# Antibody Fv variants against FliK

Target, flagellar hook-length control protein FliK from Bacillaceae: MSCCPEPQIVTVTTCNTFNTDQAAGDTPPGPVLIFSQATGSPSGYVTLTNFNASGDDANVSTDSTGLNIIATANPDNSVTVYVESLQELYVFSSTTGIQVLGQVTVQAIQTSRP

Starting Fv, numbered sequentially along each chain (H: heavy, L: light): VH: QVQLVQSGAEVKKPGASVKVSCKASGYTFTYYRMSWVRQAPGQGLEWMGVIDPGGDTKYAQKLQGRVTMTTDTSTSTAYMELRSLRSDDTAVYYCARIDGTNMDVWGQGTTVTVSS VL: DIQMTQSPSSLSASVGDRVTITCRASEDVYKGGSWYQQKPGKAPKLLIYATDKRETGVPSRFSGSGSGTDFTLTISSLQPEDFATYYCQQYLNGPTFGQGTKLEIK

The two are predicted to dock like this:
């Protein structure tokens, strides 16, 4: 029997659409930031949904260089992965200059503390 | 005609540094990341690191602290500097353009020999 | 680091043979497997990306297959120019290469 309330587990959900890997003005194609956490680095589930209209596979990485890819989905498909430390997520096409369209859903798992 | 042309072969002594250049042509240099890969004589390929158009880098853990990768966008040239050279750094060093997730265009290679 | 283990390390074959080279990743790399060909004194050349997609200009006798942790490169009918060393690679969580498979003339 605890005399103190237990911490509550809460989920913060974000949904970000993407339309990327086409150059726009001075913006080069490549990994594009679609999620940023200002404080903390919670764990959570990341779902990449790559729409049917995309020309190639879409990739999600945790870094701007595209080195740490956590998910890849072909057009008309989705992938969910667990991420231990959510900070930033980037999206890019498997082929530079080939448009990918879709969304990334982040379900960050946090404990609330009164 | 996408092309990566690297600087010439180098012979160095242990403890010295080497800086290899990789000049790009035939494409928009700032649209692509650049990777560096080396190959010791008779051995396989070893990834060294990557640099993006904004200058962000990631290096192989084994080389962290000894390697620096840079670019000069005005000349479309990538550079890789390896410091505190050892005899086991003797290898052919390649630059390779990253197209999405793959290294689709490679330089001709630069032989670096480290001998006492 | 995700390790890529190729099999076999070397292989002797004749022109016209069907050859299979396999690669196993230590972790799930989804469709992130690639194959490269390297001839002596030359830079590697990309053959297959995203597990089964052929790079532009690569002959149709080269094919890739697999998923997750197990990847296969198949050459359906060897030609004299196919004798080289082949490397698998993954680009998830830091690129890593297999140790190579040397394909030699029997």
């Amino acid at each position: 029997m605890s005399c103190c309330p237990e911490p509550q587990i809460v989920t913060v959900t974000t949904c970000n659409t993407f339309n990327t890997d086409q150059a726009a003005g001075d913006t080069p194609p490549g990994p594009v930031l679609i999620f940023s956490q200002a404080t903390g680095s919670p764990s959570g589930y990341v779902t990449l949904t790559n729409f049917n209209a995309s020309g190639d596979d879409a990739n999600v990485s945790t870094d701007s260089t595209g080195l740490n890819i956590i998910a890849t989905a072909n057009p008309d498909n989705s992938v969910t992965v667990y991420v231990e430390s959510l900070q930033e997520l980037y999206v890019f096409s498997s082929t530079t200059g080939i448009q990918v369209l879709g969304q990334v859903t982040v379900q960050a798992i946090q404990t609330s503390r009164p | 005609q996408v092309q990566l042309v690297q600087s010439g072969a180098e012979v160095k002594k242990p403890g010295a540094s080497v800086k290899v250049s990789c000049k790009a042509s035939g494409y928009t240099f700032t649209y692509y990341r650049m990777s560096w890969v080396r190959q010791a004589p008779g051995q396989g390929l070893e990834w060294m690191g990557v640099i993006d158009p904004g200058g962000d880098t990631k290096y192989a853990q084994k080389l962290q602290g000894r390697v620096t990768m840079t670019t000069d966008t005005s000349t479309s040239t990538a550079y890789m500097e390896l410091r505190s050279l050892r005899s086991d750094d003797t290898a052919v060093y390649y630059c390779a353009r990253i197209d999405g997730t793959n290294m689709d265009v490679w330089g001709q290679g630069t032989t670096v020999t480290v001998s006492s | 680091d995700i390790q890529m283990t190729q099999s076999p390390s070397s292989l002797s074959a004749s022109v016209g043979d069907r050859v299979t080279i396999t690669c196993r990743a230590s972790e799930d790399v989804y469709k992130g497997g690639s194959w490269y060909q390297q001839k002596p004194g030359k830079a590697p050349k990309l053959l297959i990306y995203a597990t089964d997609k052929r790079e532009t200009g690569v002959p149709s006798r080269f094919s890739g297959s697999g998923s997750g942790t197990d990847f296969t490169l198949t050459i359906s009918s060897l030609q004299p120019e196919d004798f080289a060393t082949y490397y698998c690679q993954q680009y998830l969580n830091g690129p890593t290469f297999g140790q190579g498979t040397k394909l030699e003339i029997k």

All structures and binding outcomes here are computed, not measured, and experiments might show something different.

## 1. L:N93W

This substitution was in CDR-L3, where L:N93 paired backbone to backbone with target L67. In the L:N93W variant, the bond with the target was predicted to be weaker than in the parent sequence, which stayed unchanged. W93 paired with target I69 instead and lay against target I70. The bulky aromatic ring probably did not suit the original pairing with L67.

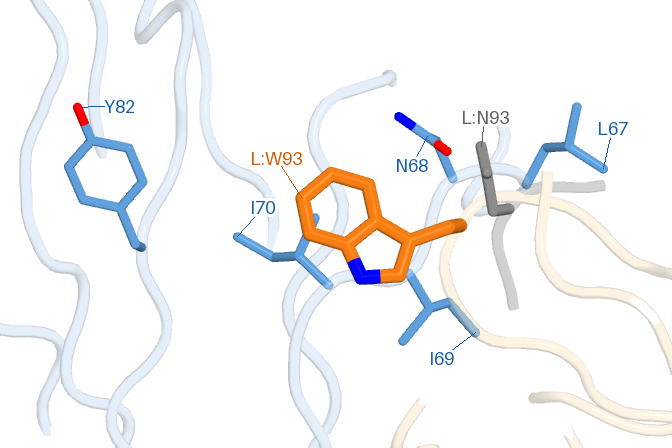
L:N93W with target residues L67, N68, I69, I70 and Y82; old side chain gray, new one orange, target blue. Here and below, any dashes link polar atoms that lie close in one sampled model; the text follows the consensus of the predictions, so the two can differ.

## 2. H:T101A, L:Y30D and L:G94D

H:T101, in CDR-H3, packed against target F92 and shared a backbone-backbone H-bond with target S94. In CDR-L1, the L:Y30 side chain bonded to the backbone of target I70. L:G94, in CDR-L3, only grazed target L67 and N68. According to the prediction, the triple variant bound the target far worse than the parent sequence, so none of the three was kept. No reliable pose was obtained, so the new contacts are unknown. Two added negative charges near nonpolar I70 and L67 may have hurt, but the substitutions were not separated.

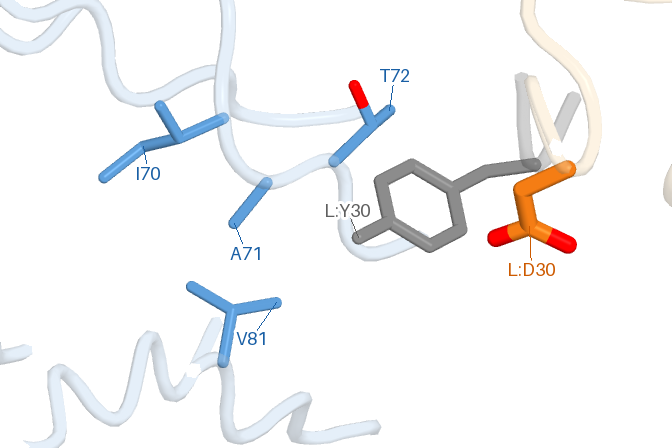
L:Y30D, laid onto the earlier design's pose, with target residues I70, A71, T72 and V81.

## 3. H:R33L

H:R33, in CDR-H1, packed against target P31 and T65, and its side chain made an H-bond to the T65 backbone. Introduced into this binder, H:R33L was computed to be a severe setback for binding, and the parent sequence kept its arginine. The variant gave no trustworthy pose. Leucine's side chain cannot form H-bonds, so losing the link to T65 is a likely cause.

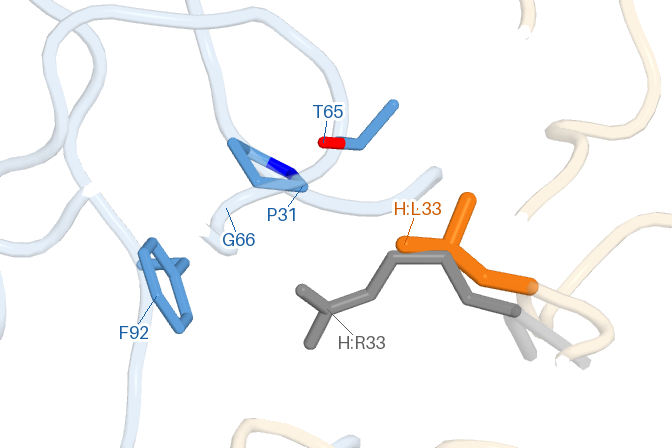
H:R33L with target residues P31, T65, G66 and F92.

## 4. H:D99N

H:D99, in CDR-H3, packed against target T96 and made side-chain H-bonds to both its backbone and its side chain. Adding H:D99N to the binder was expected to make binding tighter, and this variant became the parent sequence. N99 kept both H-bonds, though not the packing. Asparagine is close to aspartate in size but uncharged, so the gain may come from removing a negative charge beside T96.

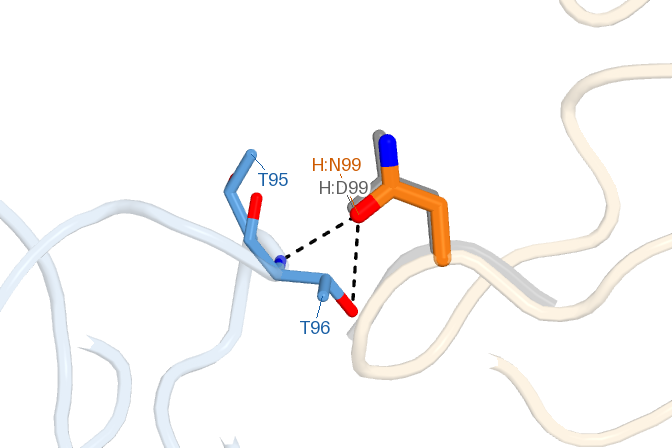
H:D99N with target residues T95 and T96.

## 5. H:N99D, L:K31N and L:Y91M

The first substitution restored the original aspartate in place of H:N99, which held target T96 by two H-bonds. L:K31, in CDR-L1, made an H-bond to target N74, and L:Y91, in CDR-L3, packed against target I69. In this triple variant, the bond with the target was predicted to be weaker than in the parent sequence, so N99, K31 and Y91 stayed. D99 and N31 kept their H-bonds, M91 moved to target L67, and H:D52 lost its H-bond to target S64. The returning charge of H:D99 may have contributed, but the trial cannot isolate it.

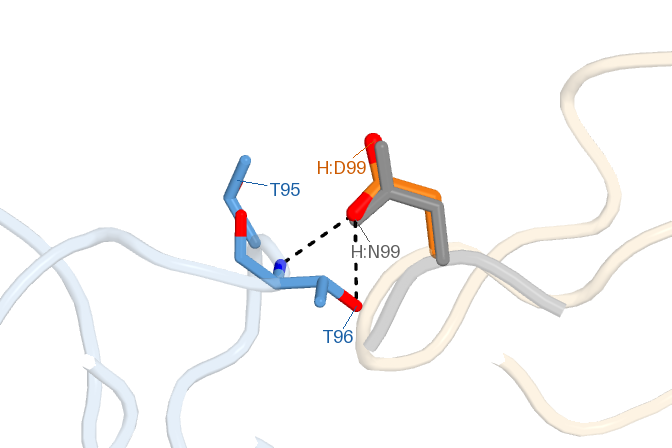
H:N99D with target residues T95 and T96.

## 6. H:Y32T, H:V50I and L:K31L

H:Y32, in CDR-H1, packed against target T96, and H:V50, in CDR-H2, against target T65 and L67. L:K31 made its H-bond to target N74. According to the prediction, this variant bound the target far worse than the parent sequence, and all three substitutions were dropped. The model could not place it dependably. Threonine is much smaller than tyrosine and leucine cannot replace lysine's H-bond, so either could have contributed; the trial does not say which mattered.

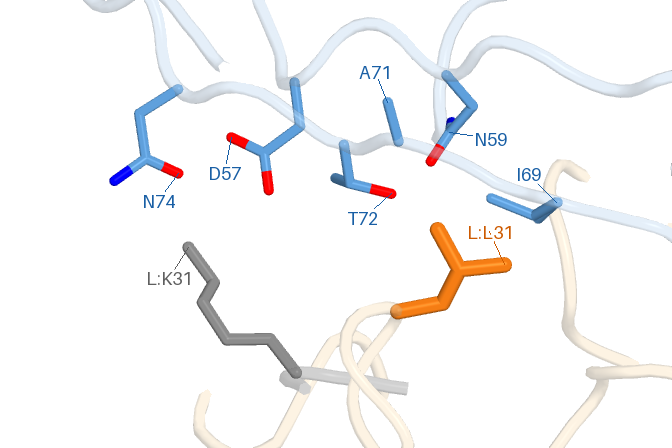
L:K31L, laid onto the earlier design's pose, with target residues D57, N59, I69, A71, T72 and N74.

## 7. H:T101V

In the current parent sequence, H:T101 packed against target F92. Introduced into this binder, H:T101V was predicted to be an improvement for binding, and it was carried forward. V101 packed against both F92 and target S94 and formed a backbone-backbone H-bond with S94, while H:D52 lost its H-bond to target S64. Valine is similar in size to threonine but nonpolar, which probably suits the neighboring aromatic ring better.

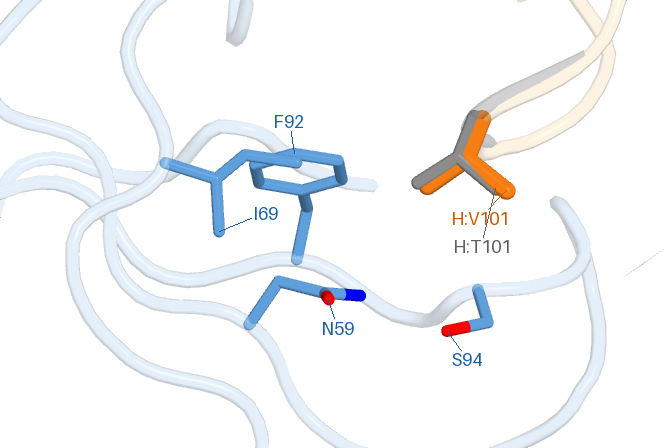
H:T101V with target residues N59, I69, F92 and S94.

## 8. L:P95I

L:P95, in CDR-L3, packed against target L67. Adding L:P95I to the binder was expected to make binding no different, and the parent sequence kept its proline. I95 packed against L67 as well, and H:K58 gained an H-bond to the L67 backbone. Both side chains are nonpolar, which may be why they appeared interchangeable.

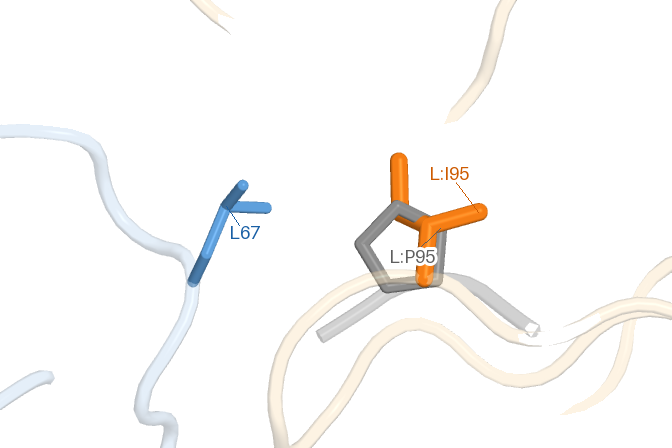
L:P95I with target residue L67.

## 9. H:G100L

H:G100, in CDR-H3, made an H-bond to target T96 through its own backbone. In the H:G100L variant, the bond with the target was predicted to be far weaker than in the parent sequence, so the glycine stayed. No dependable pose emerged. Leucine adds a sizeable side chain where there had been none, and it may simply not fit against the target.

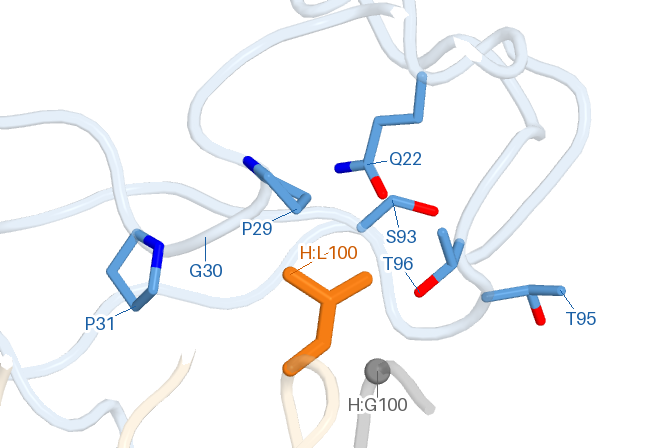
H:G100L with target residues Q22, P29, G30, P31, S93, T95 and T96.

## 10. H:K58L, H:N102R and L:T51A

H:K58, in CDR-H2, packed against target L67 and made an H-bond to target N68. H:N102, in CDR-H3, and L:T51, in CDR-L2, had no steady contact. According to the prediction, the triple variant bound the target better than the parent sequence, and all three substitutions were carried forward. L58 still packed against L67 but gave up the N68 bond. R102 formed side-chain H-bonds to the backbone of target S94 and to target T95, A51 stayed out of contact, and H:V101 lost its packing on F92. Arginine's longer polar side chain may explain part of the gain, though the three were never tested apart.

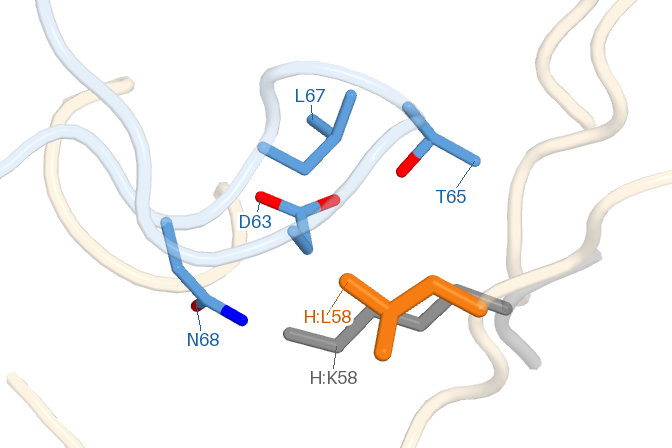
H:K58L with target residues D63, T65, L67 and N68.

## 11. L:Y30L

L:Y30 now made only slight contact with target I70 and V81. Introduced into this binder, L:Y30L was predicted to be a neutral change for binding, and the tyrosine stayed. The new leucine made similarly faint contact with target I70 and A71, while H:V101 regained its packing on F92. With so little contact before or after, a small effect is unsurprising.

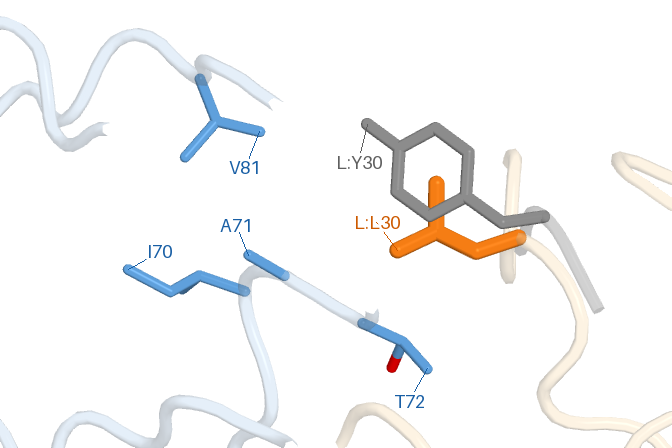
L:Y30L with target residues I70, A71, T72 and V81.

## 12. L:N93T

L:N93 now just brushed target L67 and N68. Adding L:N93T to the binder was expected to make binding no different, so N93 remained. T93 touched the same two residues and I69, all lightly. Threonine is small and polar, like asparagine, which probably explains the tolerance.

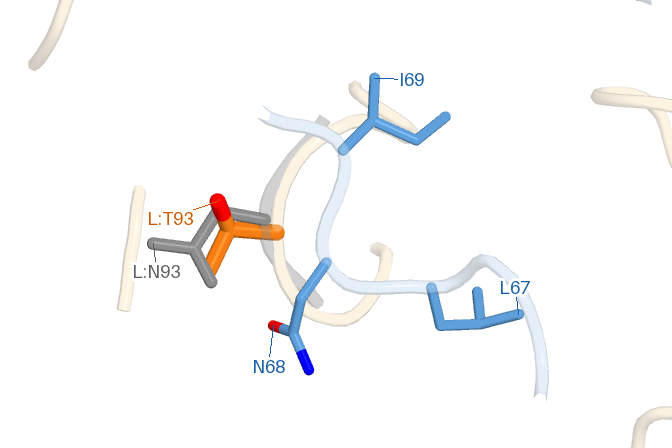
L:N93T with target residues L67, N68 and I69.

## 13. L:G32L

L:G32, in CDR-L1, had no steady contact with the target. In the L:G32L variant, the bond with the target was predicted to be as strong as in the parent sequence, which kept its glycine. The new leucine packed against target I69 and T72, and the contacts do not show why this brought no gain.

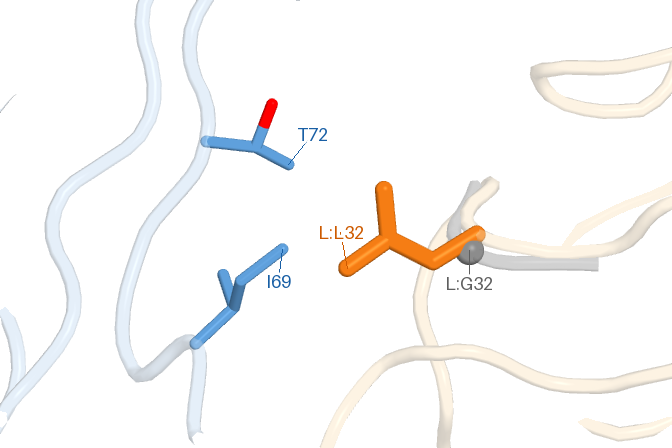
L:G32L with target residues I69 and T72.

## 14. H:I98T, H:N99Y and L:G94I

H:I98, in CDR-H3, lightly touched target L67 and T96. Its neighbor H:N99 held T96 with two side-chain H-bonds, and L:G94 paired backbone to backbone with L67. According to the prediction, this variant bound the target far worse than the parent sequence, and nothing was carried forward. Again, no reliable pose was found. Tyrosine is much larger than asparagine and may have disturbed the T96 contact, but the other two substitutions could also be responsible.

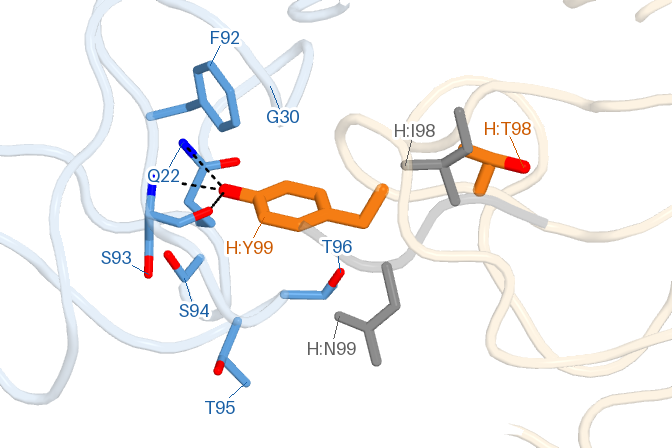
H:N99Y and H:I98T with target residues Q22, G30, F92, S93, S94, T95 and T96.

## 15. H:D52N

H:D52, in CDR-H2, lay only loosely against target S64. Introduced into this binder, H:D52N was predicted to be a neutral change for binding, and the aspartate stayed. The N52 side chain made an H-bond to the S64 backbone, but H:Y31 lost its packing on target A23 and L:L92 its packing on target I69. The gain and the losses may have offset each other.

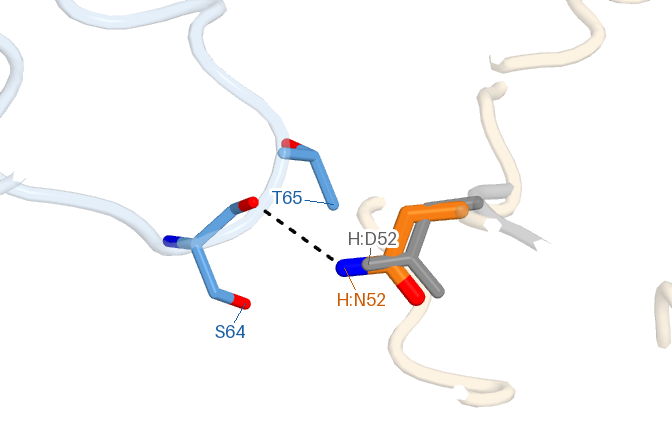
H:D52N with target residues S64 and T65.

## 16. L:G32L, L:L92S and L:P95I

L:G32 had no steady contact. L:L92, in CDR-L3, packed against target I69 and paired with its backbone, and L:P95 packed against target L67. Adding the three to the binder was expected to make binding no different, so the parent sequence stood. The leucine replacing L:G32 packed against I69, S92 kept the backbone pairing and added a side-chain H-bond to the I69 backbone, I95 stayed on L67, and H:V101 regained F92. New contacts at I69 may have made up for the lost leucine packing.

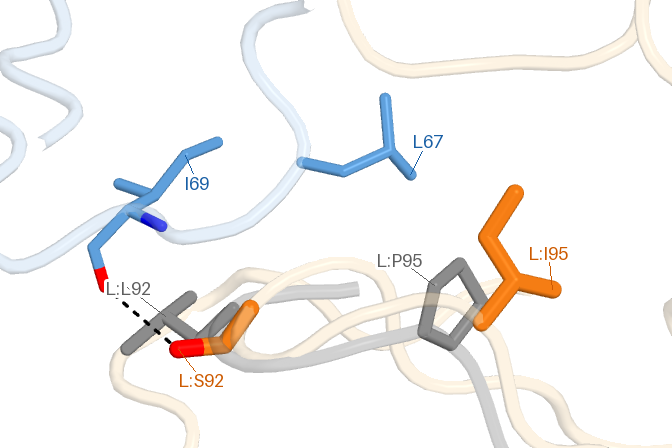
L:L92S and L:P95I with target residues L67 and I69.

## The best design

The best design was the parent sequence set in trial 10, carrying H:D99N, H:T101V, H:K58L, H:N102R and L:T51A. It was predicted to bind far better than the starting Fv.

Final Fv: VH: QVQLVQSGAEVKKPGASVKVSCKASGYTFTYYRMSWVRQAPGQGLEWMGVIDPGGDTLYAQKLQGRVTMTTDTSTSTAYMELRSLRSDDTAVYYCARINGVRMDVWGQGTTVTVSS VL: DIQMTQSPSSLSASVGDRVTITCRASEDVYKGGSWYQQKPGKAPKLLIYAADKRETGVPSRFSGSGSGTDFTLTISSLQPEDFATYYCQQYLNGPTFGQGTKLEIK

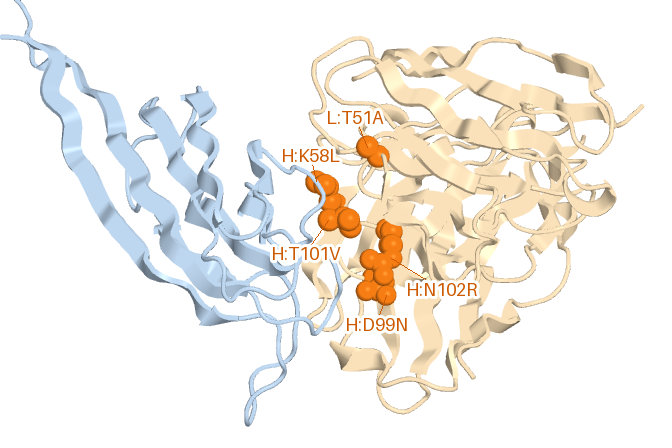
The whole final complex, target pale blue and binder pale orange, with side chains that differ from the start as orange spheres.

## What this target wants from a binder

The predictions favor a CDR-H3 shaped to target residues F92 to T96. Facing T96, they favor a compact, uncharged polar side chain: H:N99 beat aspartate directly, while tyrosine there failed only in a mixed variant. H:G100 should stay glycine, since leucine in its place was predicted to be strongly unfavorable. Next to it, H:V101 improved on threonine, while alanine was tried only in a mixed variant that fared far worse. H:R102 looks useful for reaching S94 and T95, though it arrived with two other substitutions.

Target L67 calls for nonpolar neighbors. H:W47, H:V50, H:L58 and L:P95 all packed there in the final model, and isoleucine was predicted to serve equally well in place of L:P95. The case for H:L58 carries the same doubt as that for H:R102. H:R33 should be kept for its polar link to T65, and L:K53, never varied, formed a salt bridge with the acidic target pair D56 and D57.

The light chain was more forgiving in places. Leucine was tolerated in place of L:Y30 or L:G32, and L:N93 could become threonine but not tryptophan without a predicted loss. Caution is best with a negative charge in place of L:Y30, with any replacement of L:G94, and with loss of H:Y32 or L:K31: these appeared only in mixed variants that fared worse, so their individual effects remain unknown.